# Side chains at a minibinder's interface with a DSBA-like protein

The target was a DSBA-like thioredoxin domain-containing protein from Bacteria candidate phyla, or possibly one domain of it.

Target sequence: MEVDSVLDIAVNKVFTIYQKARARDFIDLYFIIKKYKFNLEDLIKKAKIKFDWHIDSIQLGSQFFKAQGVKDFPRMIVKEGRKGWQKFFLDEAKALEKKILN

Starting minibinder: SRRERALREIVEAAFTLLGKVMEKLAEYKRRGLTLEQARRRIAGMLRDFERKMSEKARREGADRAKVQRLFREVRRAAGFLLRRYQ

Backbone model:
């Protein structure tokens, strides 16, 4: 599978999360980022370009912040534990906060 | 510090508010509310949030310039969400 194809999948996942916060999408994006060593800030930039609209950074932060409260993951067995992907997106919400208020 | 904590709490409240705005807009769409009805309800939510957070910022010494910038960002985000209401 071409790395560019996986990159596009990851970019699409950012937009999906922006539209609705589902545990499945957080988990998928997290593991894609870990496996391919992508940079989430870069994925966000690419998503803003690809979807021809201004992704509002504070609303994206709000969606990442929801990772701590999503409840649809009981059907998914995550061996690395909930703190891995939930903490990742909570930290990213904090990073967006700093950029917005800087 | 207490001031830094206050600002962080206000930002987290803004995240919570925007999540509620998204939920409410989905609900309003299901109920058949017009764009103007939805806009009015969201405007009310924003005014209440800004009033409460302005009081908290003053009481707890949060950086007022950063709080005002946050309010502008929240209003912009709500505007983006409303543009997609139809």
């Amino acid at each position: 599978m071409e790395v560019d194809s996986v990159l596009d999948i990851a970019v699409n996942k950012v937009f999906t999360i922006y539209q609705k916060a589902r545990a499945r999408d957080f988990i998928d994006l997290y593991f894609i980022i870990k496996k391919y060593k992508f940079n989430l800030e870069d994925l966000i930039k690419k998503a803003k370009i690809k979807f021809d609209w201004h992704i509002d950074s504070i609303q994206l932060g709000s969606q990442f912040f929801k990772a701590q409260g999503v409840k649809d993951f009981p059907r998914m067995i995550v061996k690395e534990g909930r703190k891995g992907w939930q903490k990742f997106f909570l930290d990213e919400a904090k990073a967006l906060e700093k950029k917005i208020l800087n | 510090s207490r001031r830094e904590r206050a600002l962080r709490e206000i930002v987290e409240a803004a995240f919570t508010l925007l999540g509620k705005v998204m939920e409410k807009l989905a609900e309003y769409k299901r109920r058949g509310l017009t764009l103007e009805q939805a806009r009015r309800r969201i405007a009310g939510m924003l005014r209440d949030f800004e009033r409460k957070m302005s009081e908290k910022a003053r009481r707890e010494g949060a950086d007022r310039a950063k709080v005002q910038r946050l309010f502008r960002e929240v209003r912009r985000a709500a505007g983006f969400l409303l543009r997609r209401y139809q």

All structures and outcomes here were computed by a model, and none was tested experimentally.

## The surfaces around the target's Asp56, Ser62 and Leu101

The first variant, Arg76Trp, was less likely to bind than the starting design, by the model. Arg76, on the binder's helix 3, had grazed the target's Asp56, whereas tryptophan found no steady partner. The binder's Val11 and Phe15 gained packing, but its Arg69 and Glu73 stopped packing against the target's Leu101 and Ile100, and its Glu12 approached the like-charged target Glu97. A positive charge near Asp56 may have helped despite the light contact. The starting design remained the incumbent, the best design so far and the basis for the next variant.

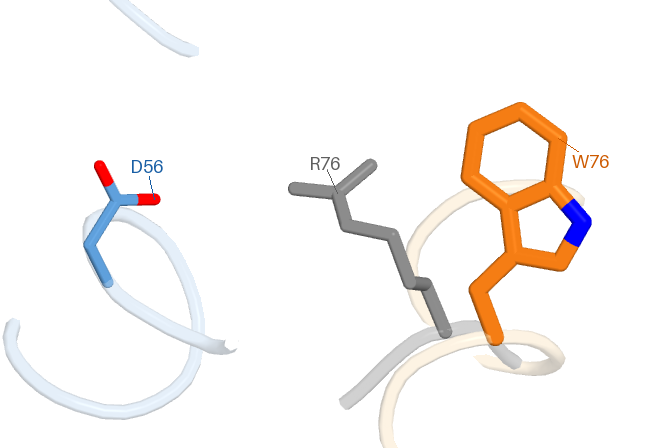
Arg76Trp beside the target's Asp56, with the old side chain in gray, the new one in orange and target residues in blue. Only one of the repeated predictions is pictured each time, with dashes for its possible hydrogen bonds; the text goes by what most predictions agree on, which may be fewer bonds.

Phe15Ile was predicted to be severely damaging. From helix 1, Phe15 had packed against the target's Ile58, Gly61, Ser62, Phe65 and Ala93, and its backbone had hydrogen-bonded to Ser62. With isoleucine, the model could not place the binder reliably. A shorter, branched side chain probably could not cover this patch as a flat ring did.

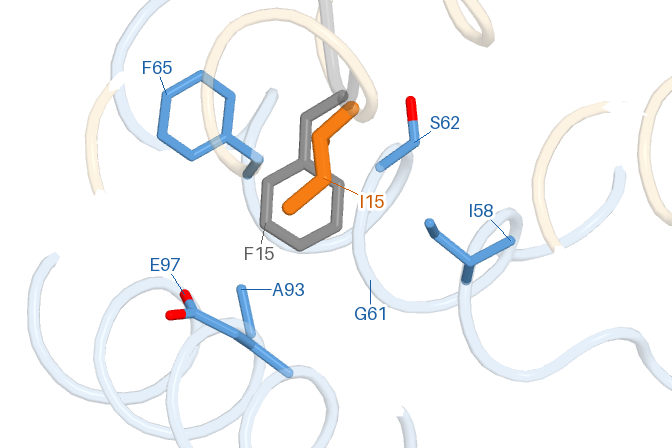
Phe15Ile laid onto the incumbent's pose, among the target's Ile58, Gly61, Ser62, Phe65, Ala93 and Glu97.

Lys66Glu made binding less likely, by the model. This helix 3 lysine had only brushed the target's Leu101, yet the variant's placement became uncertain. Leu101 lies at a helix's C-terminal end, where exposed backbone carbonyls generally favor a positive neighbor, which might explain the cost of reversing the charge.

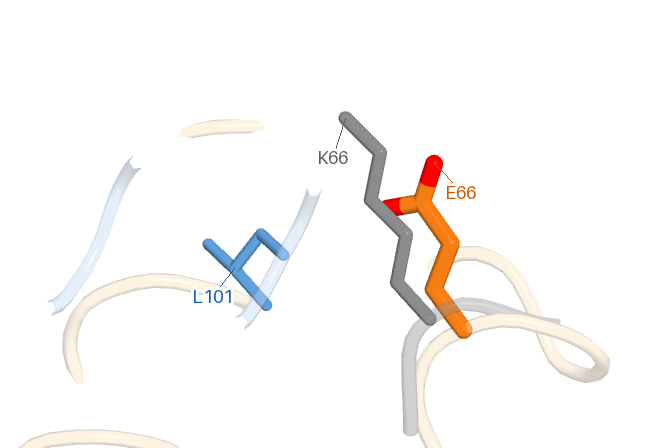
Lys66Glu near the target's Leu101.

The model rated Gly19Tyr far less likely to bind. The backbone of Gly19, in helix 1, had hydrogen-bonded to the target's Ser62, and the variant had no dependable binding position. Glycine lets helices approach closely, so a bulky ring plausibly held them apart.

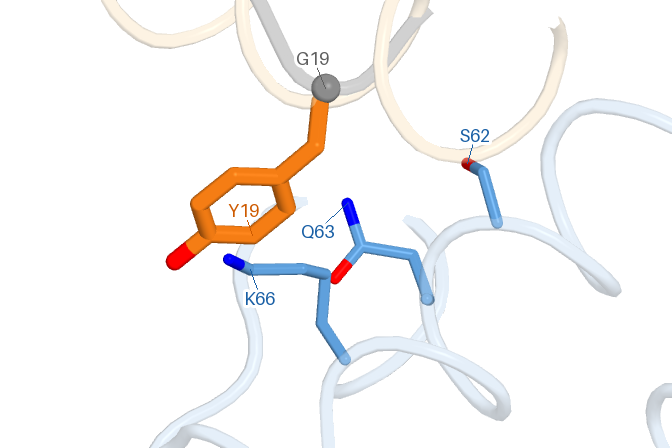
Gly19Tyr facing the target's Ser62, Gln63 and Lys66.

Ala77Tyr/Phe80Glu/Leu81Trp, all in helix 3, was predicted to be highly damaging. Ala77 had lightly touched the target's Asp56, Ile58 and Gln59, Phe80 had rested on its His54 and Asp56, and Leu81 on its Gln59. No convincing complex emerged. Crowding by the new rings or repulsion between glutamate and Asp56 could have been responsible, but their effects could not be separated.

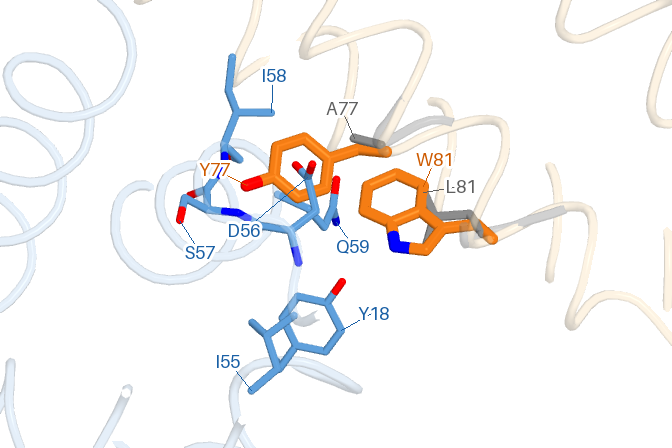
Ala77Tyr and Leu81Trp laid onto the incumbent's pose, near the target's Asp56, Ile58 and Gln59.

Val11Tyr left the binder much less likely to bind, by the model. The compact valine on helix 1 had packed against the target's Glu97. With tyrosine the arrangement became uncertain, suggesting too little room for a large ring. The starting design was still the incumbent.

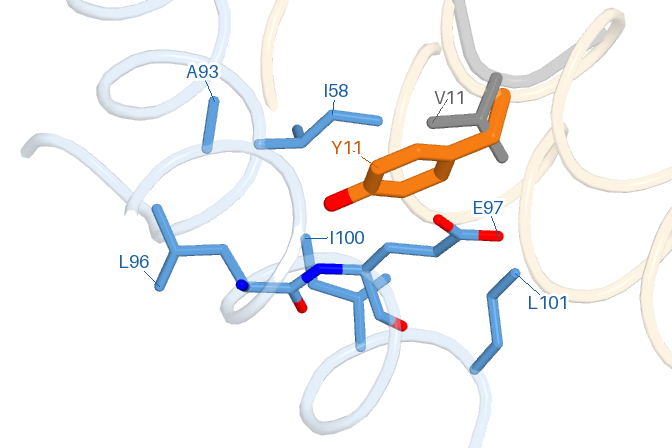
Val11Tyr near the target's Ala93, Glu97, Ile100 and Leu101.

## The target's Ile58 and Ile100 and the surrounding rim

Val74Leu was predicted to be strongly advantageous and became the incumbent. On helix 3, valine had scarcely reached the target's Ile58, while the longer leucine packed against it. Helix 1 also gained contacts: Leu7 with the target's Leu101, Phe15 with its Ile100, and Arg8 through a salt bridge with its Glu97. One extra carbon apparently filled a hydrophobic gap and helped seat both helices.

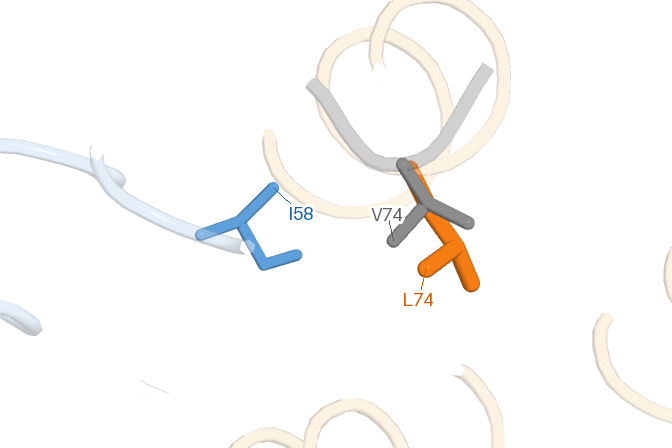
Val74Leu beside the target's Ile58.

Glu73Met was far less likely to bind than this new incumbent, by the model. The helix 3 glutamate had packed on the target's Ile100 while lying near the like-charged Asp56. Methionine kept the packing and removed that repulsion, and the binder's Val11 and Phe15 gained contacts. However, the Arg8 salt bridge disappeared, as did packing by the binder's Met22 on the target's Gln59 and by its Arg69 on Leu101. In this background, the distant losses may have outweighed the local relief.

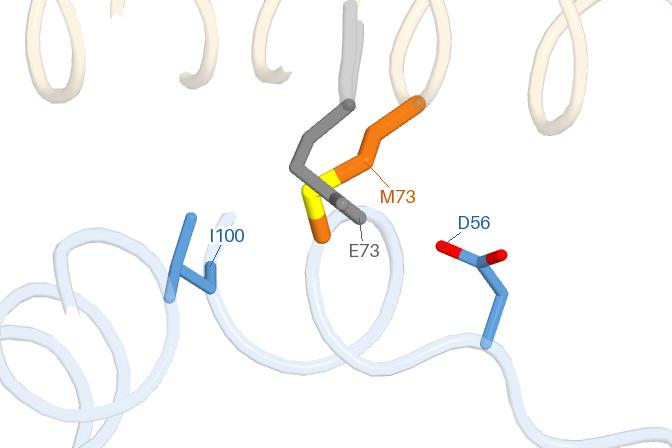
Glu73Met with the target's Asp56 and Ile100.

For Gly19Asp/Leu74Tyr/Arg84Ile, the predicted damage was large, and the model found no trustworthy complex. The substitutions altered the binder's close approach to the target's Ser62, its packing on Ile58 and, late in helix 3, its packing on Trp53. Crowding at position 19 would agree with Gly19Tyr, although no single cause was isolated.

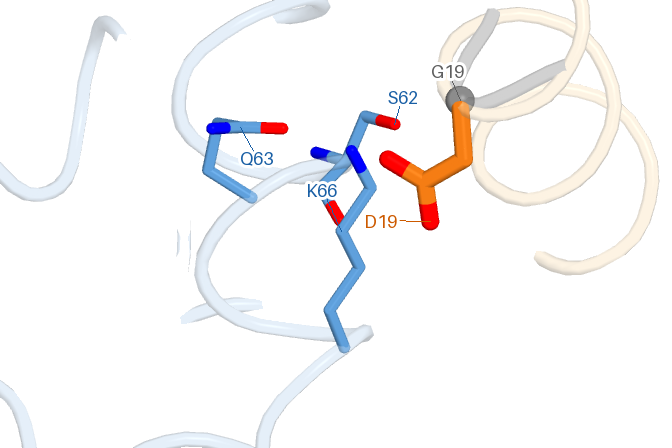
Gly19Asp laid onto the incumbent's pose, opposite the target's Ser62, Gln63 and Lys66.

Leu70Trp was predicted to be very damaging. Leu70 of helix 3 had packed against the target's Leu101, and with tryptophan the binder could not be positioned with confidence. The indole ring was hydrophobic but probably too large for the space.

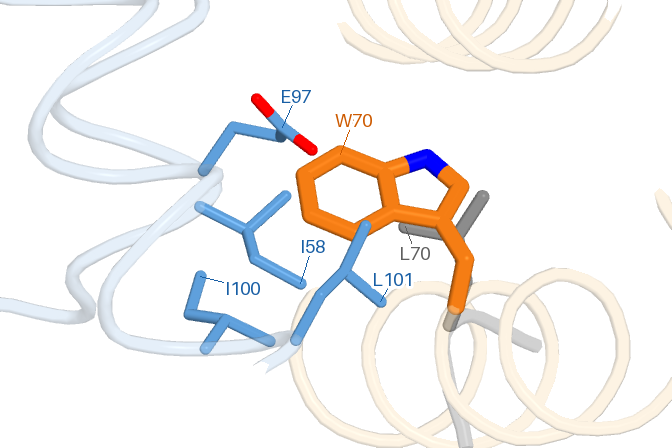
Leu70Trp among the target's Ile58, Glu97, Ile100 and Leu101.

With Leu81Pro, binding became much less likely, by the model. In the incumbent, Leu81 only skimmed the target's Gln59, and proline made no lasting contact. The binder's Met22 also lost its packing on the target's Gln59 and Gln63. Proline cannot donate a backbone hydrogen bond, so it may have distorted helix 3 and disturbed neighboring helix 1.

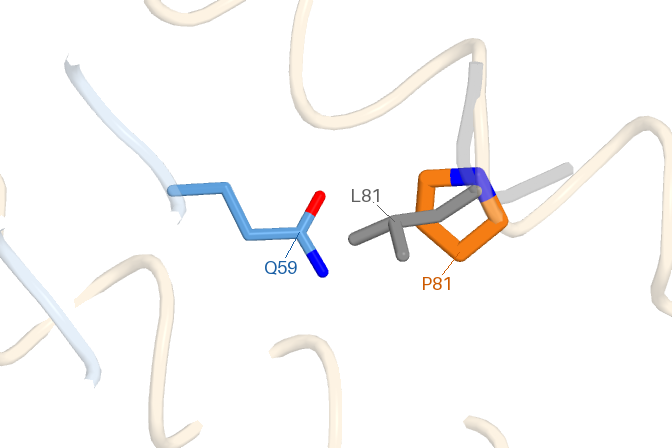
Leu81Pro near the target's Gln59.

Thr16Glu/Leu70Trp/Glu73Gln was predicted to do heavy damage. The binder's Thr16 had grazed the target's Phe65, while Leu70 and Glu73 had packed on the target's Leu101 and Ile100. No reliable arrangement was found. Because Leu70Trp alone had a similar outcome, this variant revealed little about the other substitutions.

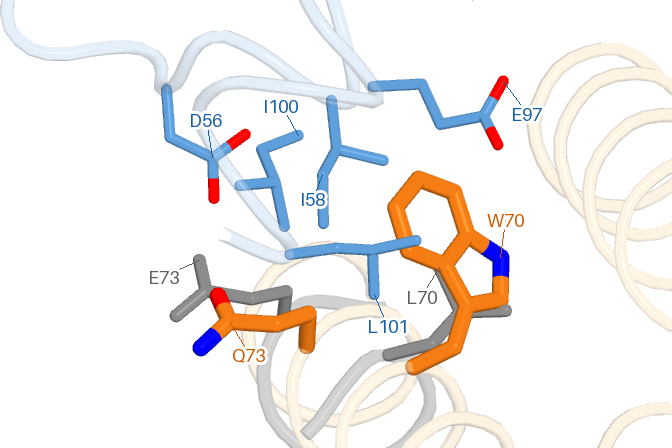
Leu70Trp and Glu73Gln near the target's Asp56, Ile58, Ile100 and Leu101.

## Helix 1 and its neighboring helices

Glu12Asn/Phe15His/Arg76Gln was far less likely to bind, by the model, which could not settle on a complex. The binder's Glu12 had packed on the target's Phe65, its Phe15 had spanned the patch from Ile58 to Ile100, and its Arg76 had brushed Asp56. Smaller, more polar histidine may have filled that patch poorly, consistent with Phe15Ile, but the other changes could also have contributed.

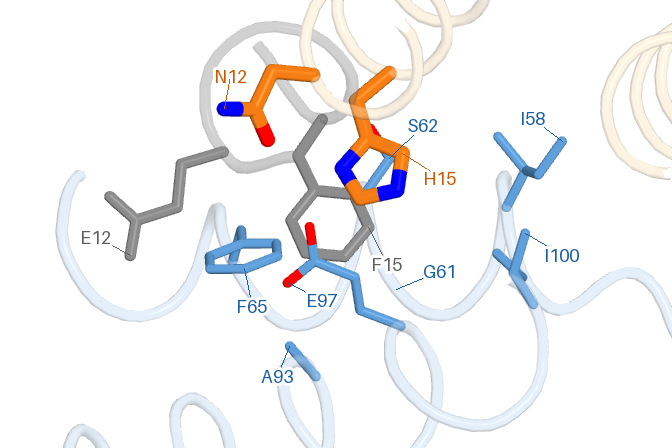
Phe15His and Glu12Asn near the target's Gly61, Ser62, Phe65, Ala93 and Glu97.

Leu18Phe was predicted to be advantageous and joined Val74Leu in the incumbent. Like leucine, the helix 1 phenylalanine packed on the target's Ile58, Gln59 and Ser62. The binder's Glu73 and Ala77 now also packed on Ile58, while its Phe15 left that residue and its Leu70 left the target's Leu101. The broader ring seemed to improve the fit around Ile58 without needing new partners itself.

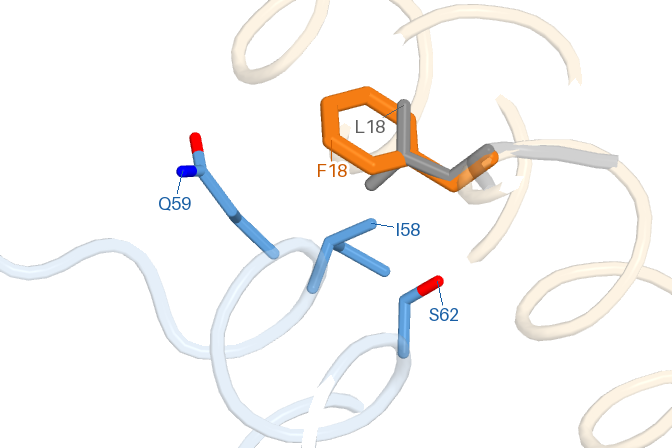
Leu18Phe against the target's Ile58, Gln59 and Ser62.

Asp48Ser was predicted to be tolerated, ranking about level with the incumbent, and was not kept. Neither side chain at this helix 2 position made steady contact with the target, which probably explained the indifference.

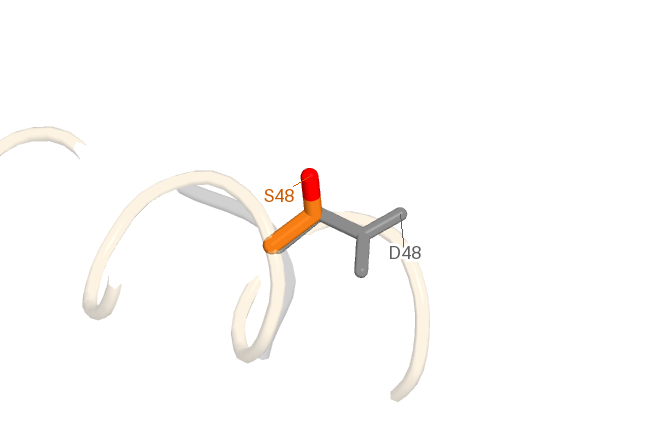
Asp48Ser, with no target residue close enough to be drawn.

Leu7Ala/Thr16Ile/Glu73Met was more likely to bind, by the model, and became the incumbent. On helix 1, alanine preserved the contact with the target's Leu101, and isoleucine turned a glancing touch on its Phe65 into hydrophobic packing. Methionine kept glutamate's packing on the target's Ile58 and Ile100 without the charge near Asp56. The binder's Arg8 gained packing on the target's Glu97, and its Val11 on Ile100 and Leu101, while its Arg69 stopped packing on Leu101 and Asn102, and its Leu74 on Ile58.

No substitution could be credited individually. Glu73Met had been predicted to be very damaging earlier, so either its effect depended on its neighbors, now including Phe18, or the accompanying changes outweighed its cost.

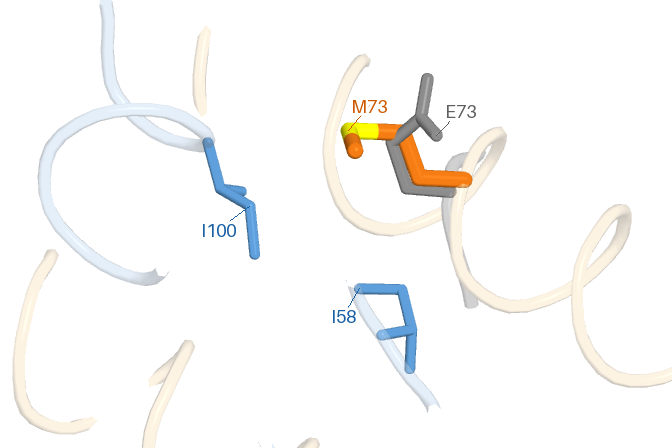
Glu73Met against the target's Ile58 and Ile100.

## The whole interface

The best design carried Leu7Ala/Thr16Ile/Leu18Phe/Glu73Met/Val74Leu. By the model, it was far more likely to bind than the starting design, and its interface was confidently predicted.

Final minibinder: SRRERAAREIVEAAFILFGKVMEKLAEYKRRGLTLEQARRRIAGMLRDFERKMSEKARREGADRAKVQRLFRMLRRAAGFLLRRYQ

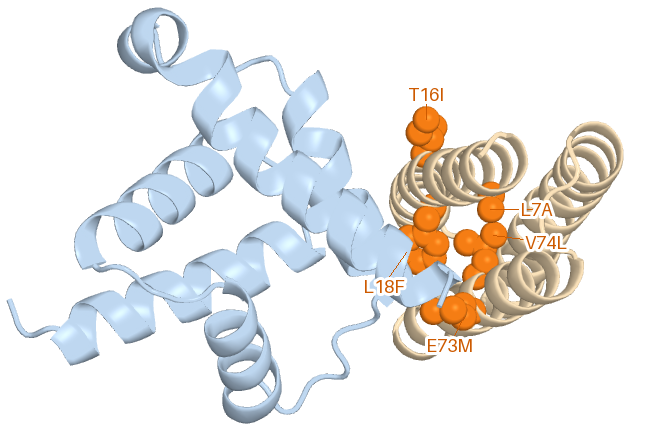
The final complex, with the target in pale blue, the binder in pale orange and the side chains that differ from the start as orange spheres.

The predictions favored a largely hydrophobic face on the binder's helices 1 and 3. Helix 1 did best with Phe15 over the target's Gly61, Phe65 and Ala93, Phe18 against Ile58, and glycine at 19 beside Ser62. Compact Val11 suited the target's Glu97, Ile100 and Leu101, while Ile16 and Met22 added packing on Phe65 and on Gln59 and Gln63.

On helix 3, the model favored leucine over valine at 74, although its direct packing did not persist, and accepted Met73 only alongside other changes. The binder's Lys66 and Arg69 hydrogen-bonded to the target's C-terminal backbone, its Phe80 and Arg84 rested on the target's His54 and Trp53, and arginine was preferred at 76.

The predictions argued against large rings at binder positions 11, 19, 70 and 76, replacing Phe15, a negative charge at 66 and proline at 81. They favored modest gains in hydrophobic size around the target's Ile58, each judged in the context of the whole interface.